Editing a helical minibinder against a DUF3135 domain

The target was a DUF3135 domain-containing protein from Alteromonadaceae: MNIQLNHEFTPQALADINAEILQCLTDDDEEARYNTLLSLMTRRDTVIQSHLRNSDPETARSFAEQEVTVNNMLKEMAQTLLKSAKDDVSQFLRSQKAVKKYR

The starting design was a 91-residue minibinder: MEEEKDFEELIKLIREIFKLRRKVKKNGEYGEYVEEIREYKEEIGKLLAKLNDPGLEEKVADELVKDLKEIIEVIGNNSERIEKLEELAEQ

Predicted starting complex, target first:
Amino acid sequence: MNIQLNHEFTPQALADINAEILQCLTDDDEEARYNTLLSLMTRRDTVIQSHLRNSDPETARSFAEQEVTVNNMLKEMAQTLLKSAKDDVSQFLRSQKAVKKYR
Amino acid sequence: MEEEKDFEELIKLIREIFKLRRKVKKNGEYGEYVEEIREYKEEIGKLLAKLNDPGLEEKVADELVKDLKEIIEVIGNNSERIEKLEELAEQ
Repeated sequence: MNIQLNHEFTPQALADINAEILQCLTDDDEEARYNTLLSLMTRRDTVIQSHLRNSDPETARSFAEQEVTVNNMLKEMAQTLLKSAKDDVSQFLRSQKAVKKYR
Repeated sequence: MEEEKDFEELIKLIREIFKLRRKVKKNGEYGEYVEEIREYKEEIGKLLAKLNDPGLEEKVADELVKDLKEIIEVIGNNSERIEKLEELAEQ
């Protein structure tokens, strides 16, 4: 897991959420992990919008440019997890159908 | 209704087995989990035969990844909001 969520413009509140996201990705309980990730992504959205609104225009622009990059990395990560999860399910179910055939 | 309960149990068992498989891969604790995994596979096989649904694989996959689909949507919505605010700041 080599994903950089923080940058020099990351406020502390967002850095705390980013740390929770990275910790959540190591959780063995996949169901709890995804519920927690959804909550964290929603909180990320709220903190980002608040920071943009409360910052002067130049600071907001610099922060926004870097956050678009972070969001793209998060989206690619989630899409990779989605594909991997679907592939795992398909492979598992096919292996179960082959065994069931003889019973 | 009975089929809905069987589907929910199938989903639960698949989630449990993937959780155990991940633990085995990371920790290497074969003996503790092997019998539990085998028991879950047996119950899953019974449910697959009972449900006998040609579209079941897709339904199972969609259910197991639905939170990931929602996470992707949330990230995309936030990205759109950030890009809109960046455009306004450039004006």

The site was a long, mostly helical surface. Binder helix 3 ran along it, meeting hydrophobic target residues including Leu38, Met41, Leu82, Val89 and Leu93. Helices 1 and 2 met target Phe92, and helix 1 also reached an acidic loop at Asp27 to Asp29. All structures and outcomes here were computed, and no binding was measured. Every edit was to the binder, made on the best design so far and compared with it.

Trial 1. Lys19Leu with Glu90Ala was predicted to be harmless. In helix 1, Leu19 only grazed target Asp29, where lysine had rested. At the end of helix 3, Ala90 removed a negative charge near target Glu65. The starting design was retained.

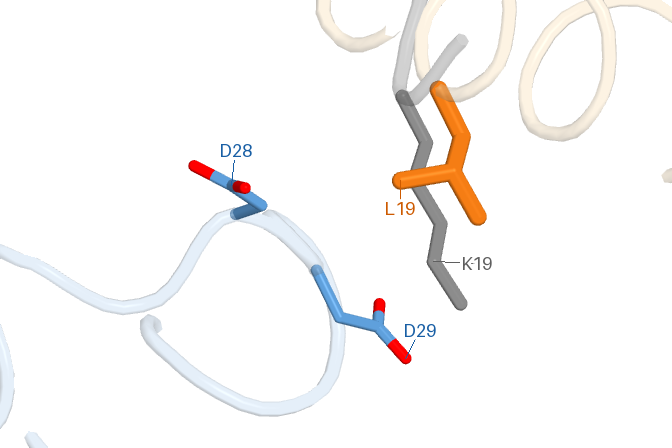
Lys19Leu beside target Asp28 and Asp29, with the old side chain gray, the new one orange and target residues blue. These views use one predicted model apiece and draw its polar contacts as dashes; the description keeps to bonds found in a majority of the models.

Trial 2. Ile75Val and Ile82Thr, both in helix 3, left predicted affinity about the same. Val75 lost target Leu74 but kept Met41, Asn71 and Lys75. Thr82 kept target Ala64 and Val68, giving up Ile48 and Glu67. Both positions apparently tolerated a smaller branched side chain.

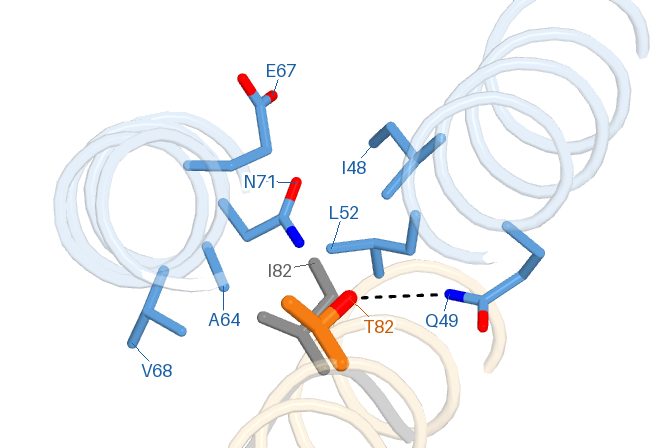
Ile82Thr among target Ile48, Ala64, Glu67 and Val68.

Trial 3. Glu57Thr with Lys69Trp was predicted to be harmless. Position 57, early in helix 3, traded a salt bridge to target Arg94 and a hydrogen bond to Ser90 for a hydrogen bond to Lys97. Trp69 still touched target Leu82 but put no positive charge near Lys86.

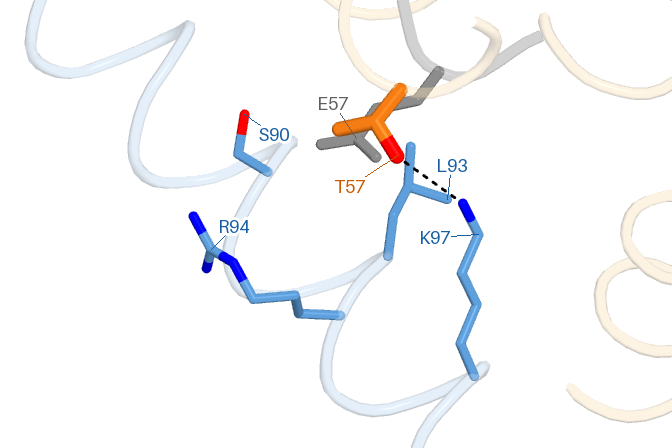
Glu57Thr near target Ser90, Leu93, Arg94 and Lys97.

Trial 4. Glu86Asp and Ala89Gly made little difference to predicted affinity. Late in helix 3, the shorter Asp86 touched target Ala64 and no longer crowded the like charge of Glu65. Gly89 only brushed target Pro57.

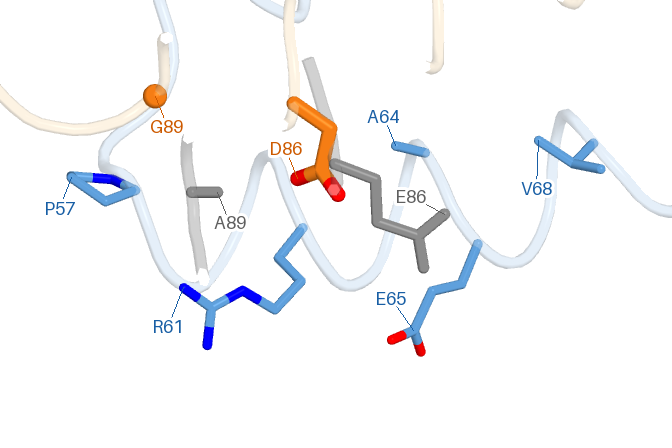
Glu86Asp and Ala89Gly near target Pro57, Ala64 and Glu65.

Trial 5. Val60Gln with Ile75Val gave a far poorer predicted binder. No reliable binding arrangement emerged, so the new contacts were unknown. Because Val75 had been tolerated in trial 2, Gln60 was the likelier cause. Val60 had rested on target Leu93, a nonpolar partner probably ill suited to a longer, polar amide.

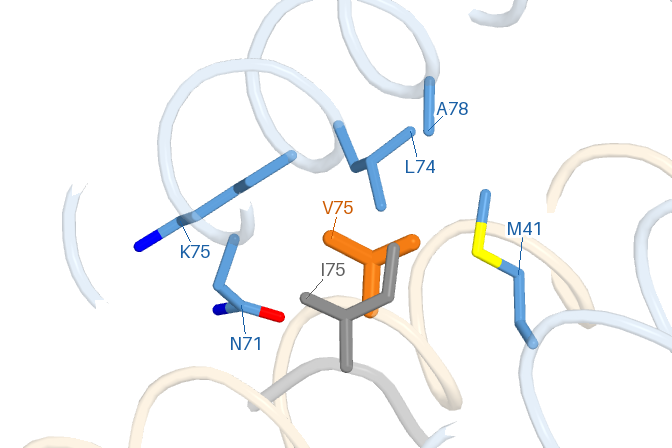
Ile75Val with target Met41, Asn71, Leu74 and Lys75.

Trial 6. Lys26Gln with Glu70Asp was predicted to be harmless. Gln26 in helix 1 hydrogen-bonded to target Asp28, which lysine had scarcely reached. Asp70 in helix 3 stayed against target Leu38, as glutamate had.

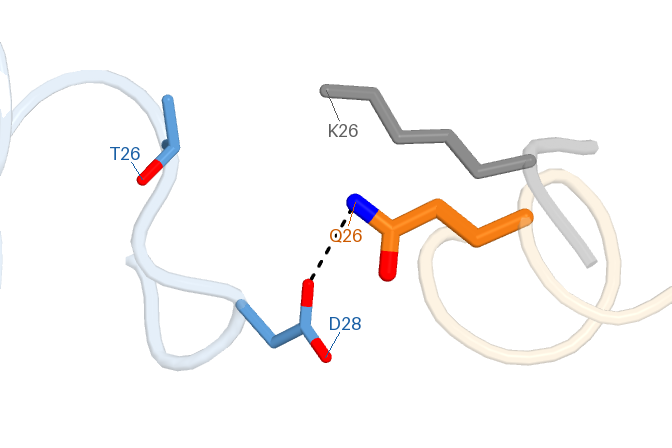
Lys26Gln beside target Thr26 and Asp28.

Trial 7. With Arg15Gln and Phe18Lys in helix 1, predicted affinity was much lower. Arg15 had formed a salt bridge with target Glu31, and Phe18 had lain against Asp88, Val89 and Phe92. Neither replacement held a contact, the binder shifted, and its Ile17 and Ile44 left target Phe92. Putting a charge into this hydrophobic cluster was a plausible cause, though the edits were not separated.

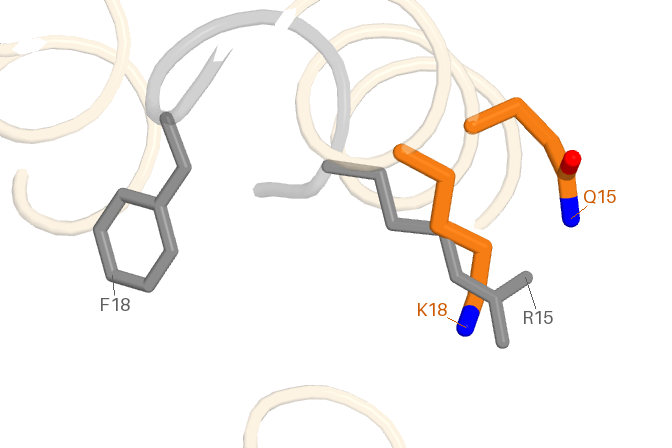
Phe18Lys and Arg15Gln, with the old binder laid onto the new pose and no target residue close enough to draw.

Trial 8. Leu68Ala with Glu70Asp was predicted to be harmful. Leu68, midway along helix 3, had spanned target Tyr34, Leu81 and Leu82, whereas alanine reached only Leu82. Asp70 kept target Leu38 and had been tolerated in trial 6, so the lost hydrophobic bulk at 68 was probably responsible.

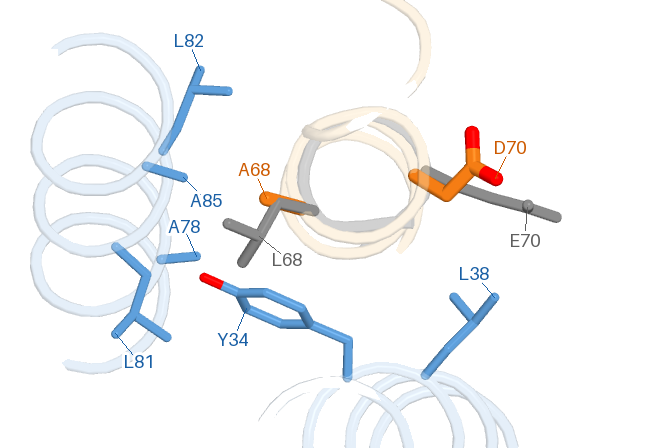
Leu68Ala and Glu70Asp near target Tyr34, Leu38, Leu81 and Leu82.

Trial 9. Ile14Val with Gly45Arg produced a better predicted binder. Val14 in helix 1 only skimmed the target, as isoleucine had. In helix 2, Arg45 reached much farther than glycine, hydrogen-bonding to target Gln96 and lying against Val99. Binder Glu57 and Glu58 also gained salt bridges to target Lys97 and Lys86, respectively. Both edits were carried forward in the new best design so far.

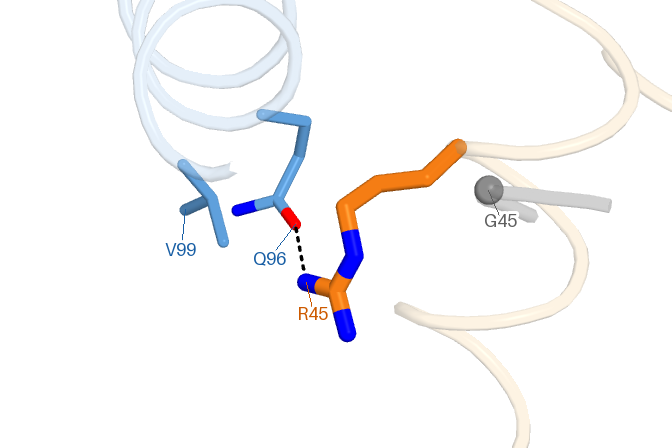
Gly45Arg beside target Gln96 and Val99.

Trial 10. Predicted affinity was lower with Arg15His and Ile72Glu. His15 hydrogen-bonded to target Glu31, although Arg15 had no steady partner in the best design so far. In helix 3, Ile72 had covered target Lys75, Ala78, Gln79 and Leu82, while glutamate kept only Gln79, with a hydrogen bond. The new bonds may not have repaid the lost nonpolar packing.

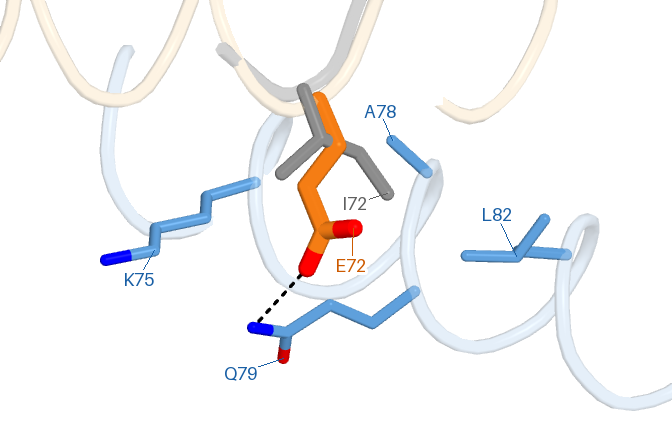
Ile72Glu among target Lys75, Ala78, Gln79 and Leu82.

Trial 11. Val60Ala with Ala89Pro was predicted to be harmless. Ala60 hardly reached target Leu93, and position 89 had no steady contact before or after. This suggested that the trouble in trial 5 lay in glutamine's size or polarity more than in losing valine.

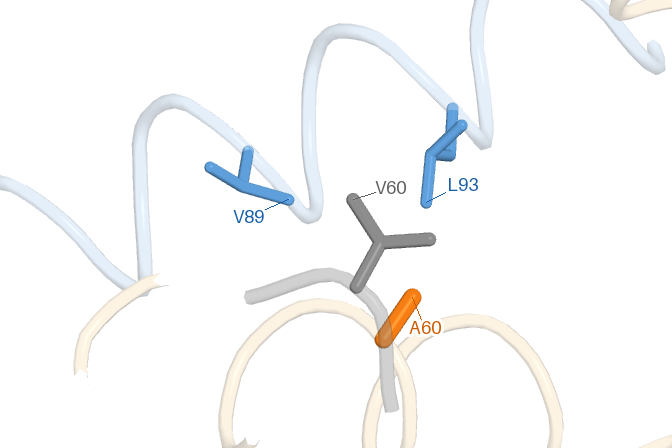
Val60Ala near target Val89 and Leu93.

Trial 12. Arg15Glu with Glu58Lys was predicted to be very harmful. Lys58 in helix 3 lost glutamate's salt bridge to target Lys86, and position 15 still had no steady partner. Binder Ile17 lost target Phe92, while Phe18 lost Asp88 and Val89. Either charge reversal could have disturbed the fit, since target Glu31 lay near position 15 and Lys86 near 58.

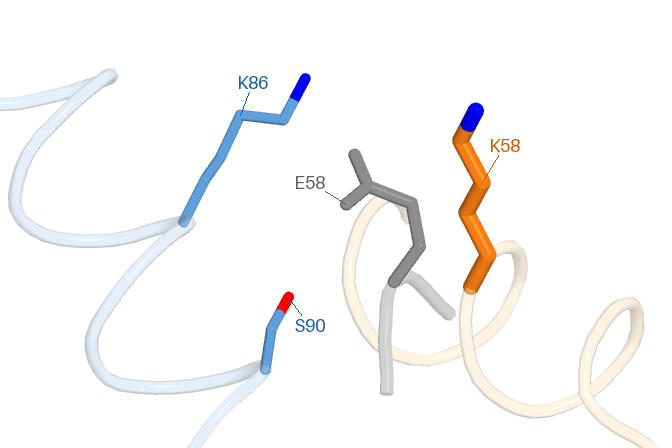
Glu58Lys near target Lys86 and Ser90.

Trial 13. Leu68Phe with Ile75Trp made a much poorer predicted binder. Phe68 added contacts with target Leu25 and Ala78, and Trp75 reached Ile21, Leu25, Leu37 and Ala78 while leaving Asn71. The added contacts did not explain the result, though two large rings on helix 3 may have overfilled the site.

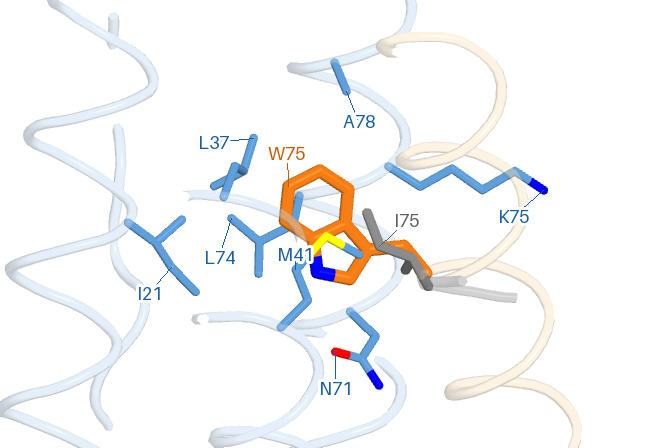
Ile75Trp among target Ile21, Leu37, Met41, Leu74 and Ala78.

Trial 14. Arg45Ala with Leu64Glu left predicted affinity roughly unchanged. Ala45 lost the hydrogen bond to target Gln96 and only grazed Val99, while Glu64 in helix 3 still lay against target Val89. This cautioned against crediting the gain in trial 9 to arginine's contacts alone.

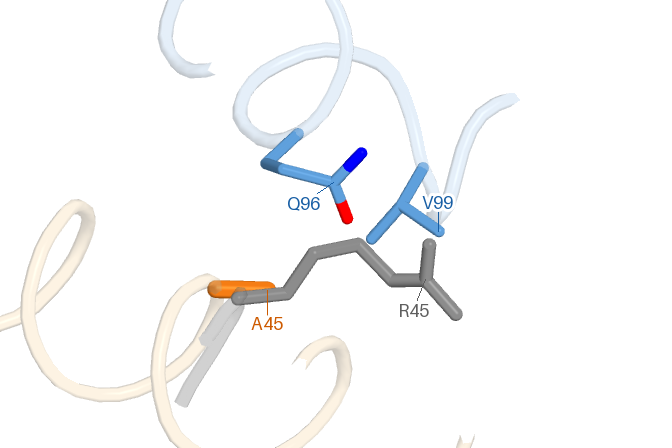
Arg45Ala beside target Gln96 and Val99.

Trial 15. After Arg22His and Arg81Thr, predicted affinity was far lower. His22 in helix 1 hydrogen-bonded to the backbone of target Asp28, which arginine had only brushed. Thr81 in helix 3 replaced a salt bridge to target Asp45 with hydrogen bonds to Asp45 and Gln49. Removing two positive charges near acidic target residues may have been the cost.

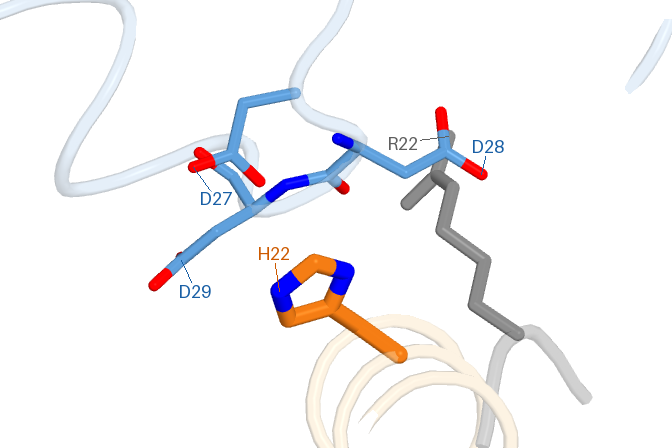
Arg22His beside target Asp27, Asp28 and Asp29.

Trial 16. Ala61Lys with Asn78Thr, both in helix 3, was predicted to be helpful. Lys61 kept alanine's contacts with target Lys86 and Val89 and added a hydrogen bond to Ser90. Thr78 hydrogen-bonded to target Asp45, which asparagine had merely touched, and also met Asn71. Binder Glu57 switched from target Lys97 back to Arg94 and Ser90, and Glu58 lost its salt bridge. Adding polar bonds while keeping the packing may explain the gain, and both edits joined the best design so far.

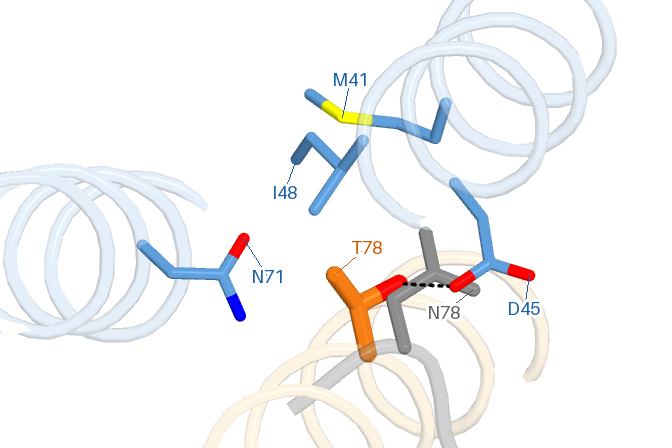
Asn78Thr among target Met41, Asp45, Ile48 and Asn71.

Trial 17. Ile72Val with Glu86Leu was predicted to be harmless. Val72 kept target Ala78 and Gln79 but lost Leu82, so a smaller nonpolar residue seemed acceptable here. Leu86 removed the like charge near target Glu65 and lay against Ala64, Glu65 and Val68. Neither edit was kept.

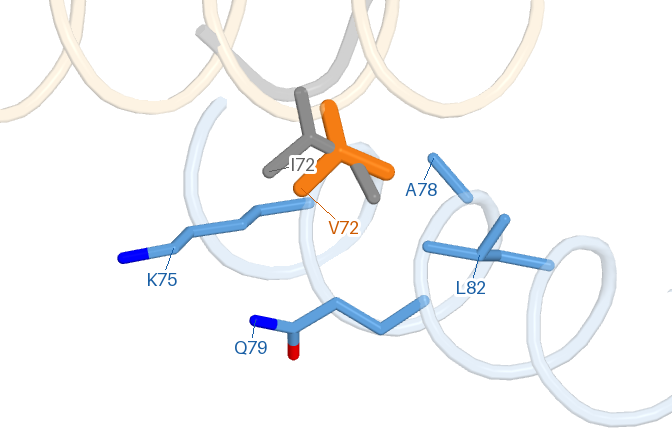
Ile72Val among target Lys75, Ala78, Gln79 and Leu82.

The best predicted binder overall came from trial 16 and carried Ile14Val, Gly45Arg, Ala61Lys and Asn78Thr: MEEEKDFEELIKLVREIFKLRRKVKKNGEYGEYVEEIREYKEEIRKLLAKLNDPGLEEKVKDELVKDLKEIIEVIGNTSERIEKLEELAEQ

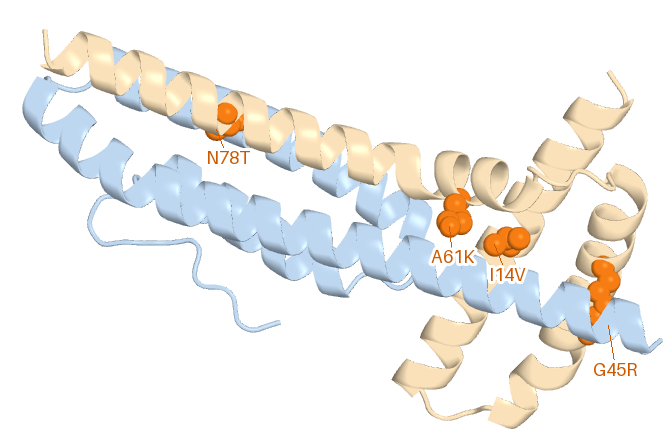
The final complex, with the target pale blue, the binder pale orange and side chains that differ from the start as orange spheres.

For this target, the predictions favored medium-sized hydrophobic side chains along binder helix 3: leucine at 68 against target Tyr34, Leu81 and Leu82, and isoleucine or valine at 72 and 75, against target Ala78 and Met41 respectively. They also favored keeping binder Phe18 against target Val89 and Phe92, and a small nonpolar residue at 60, facing target Leu93.

Around that core, the favored design had binder Thr78 and Arg81 bonding to target Asp45, Lys61 bonding to Ser90, and Arg22 beside the acidic loop. Arg45 reached target Gln96 but appeared replaceable, and binder positions 86, 89 and 90 tolerated change.

The predictions argued against charge at binder positions 18 and 72, glutamine at 60, alanine at 68, large rings at 68 and 75 together, reversing the charges at 15 and 58 together, and removing both Arg22 and Arg81. Every trial that replaced Arg15 also lowered predicted affinity. Because edits came in pairs, these preferences for individual positions remained inferences.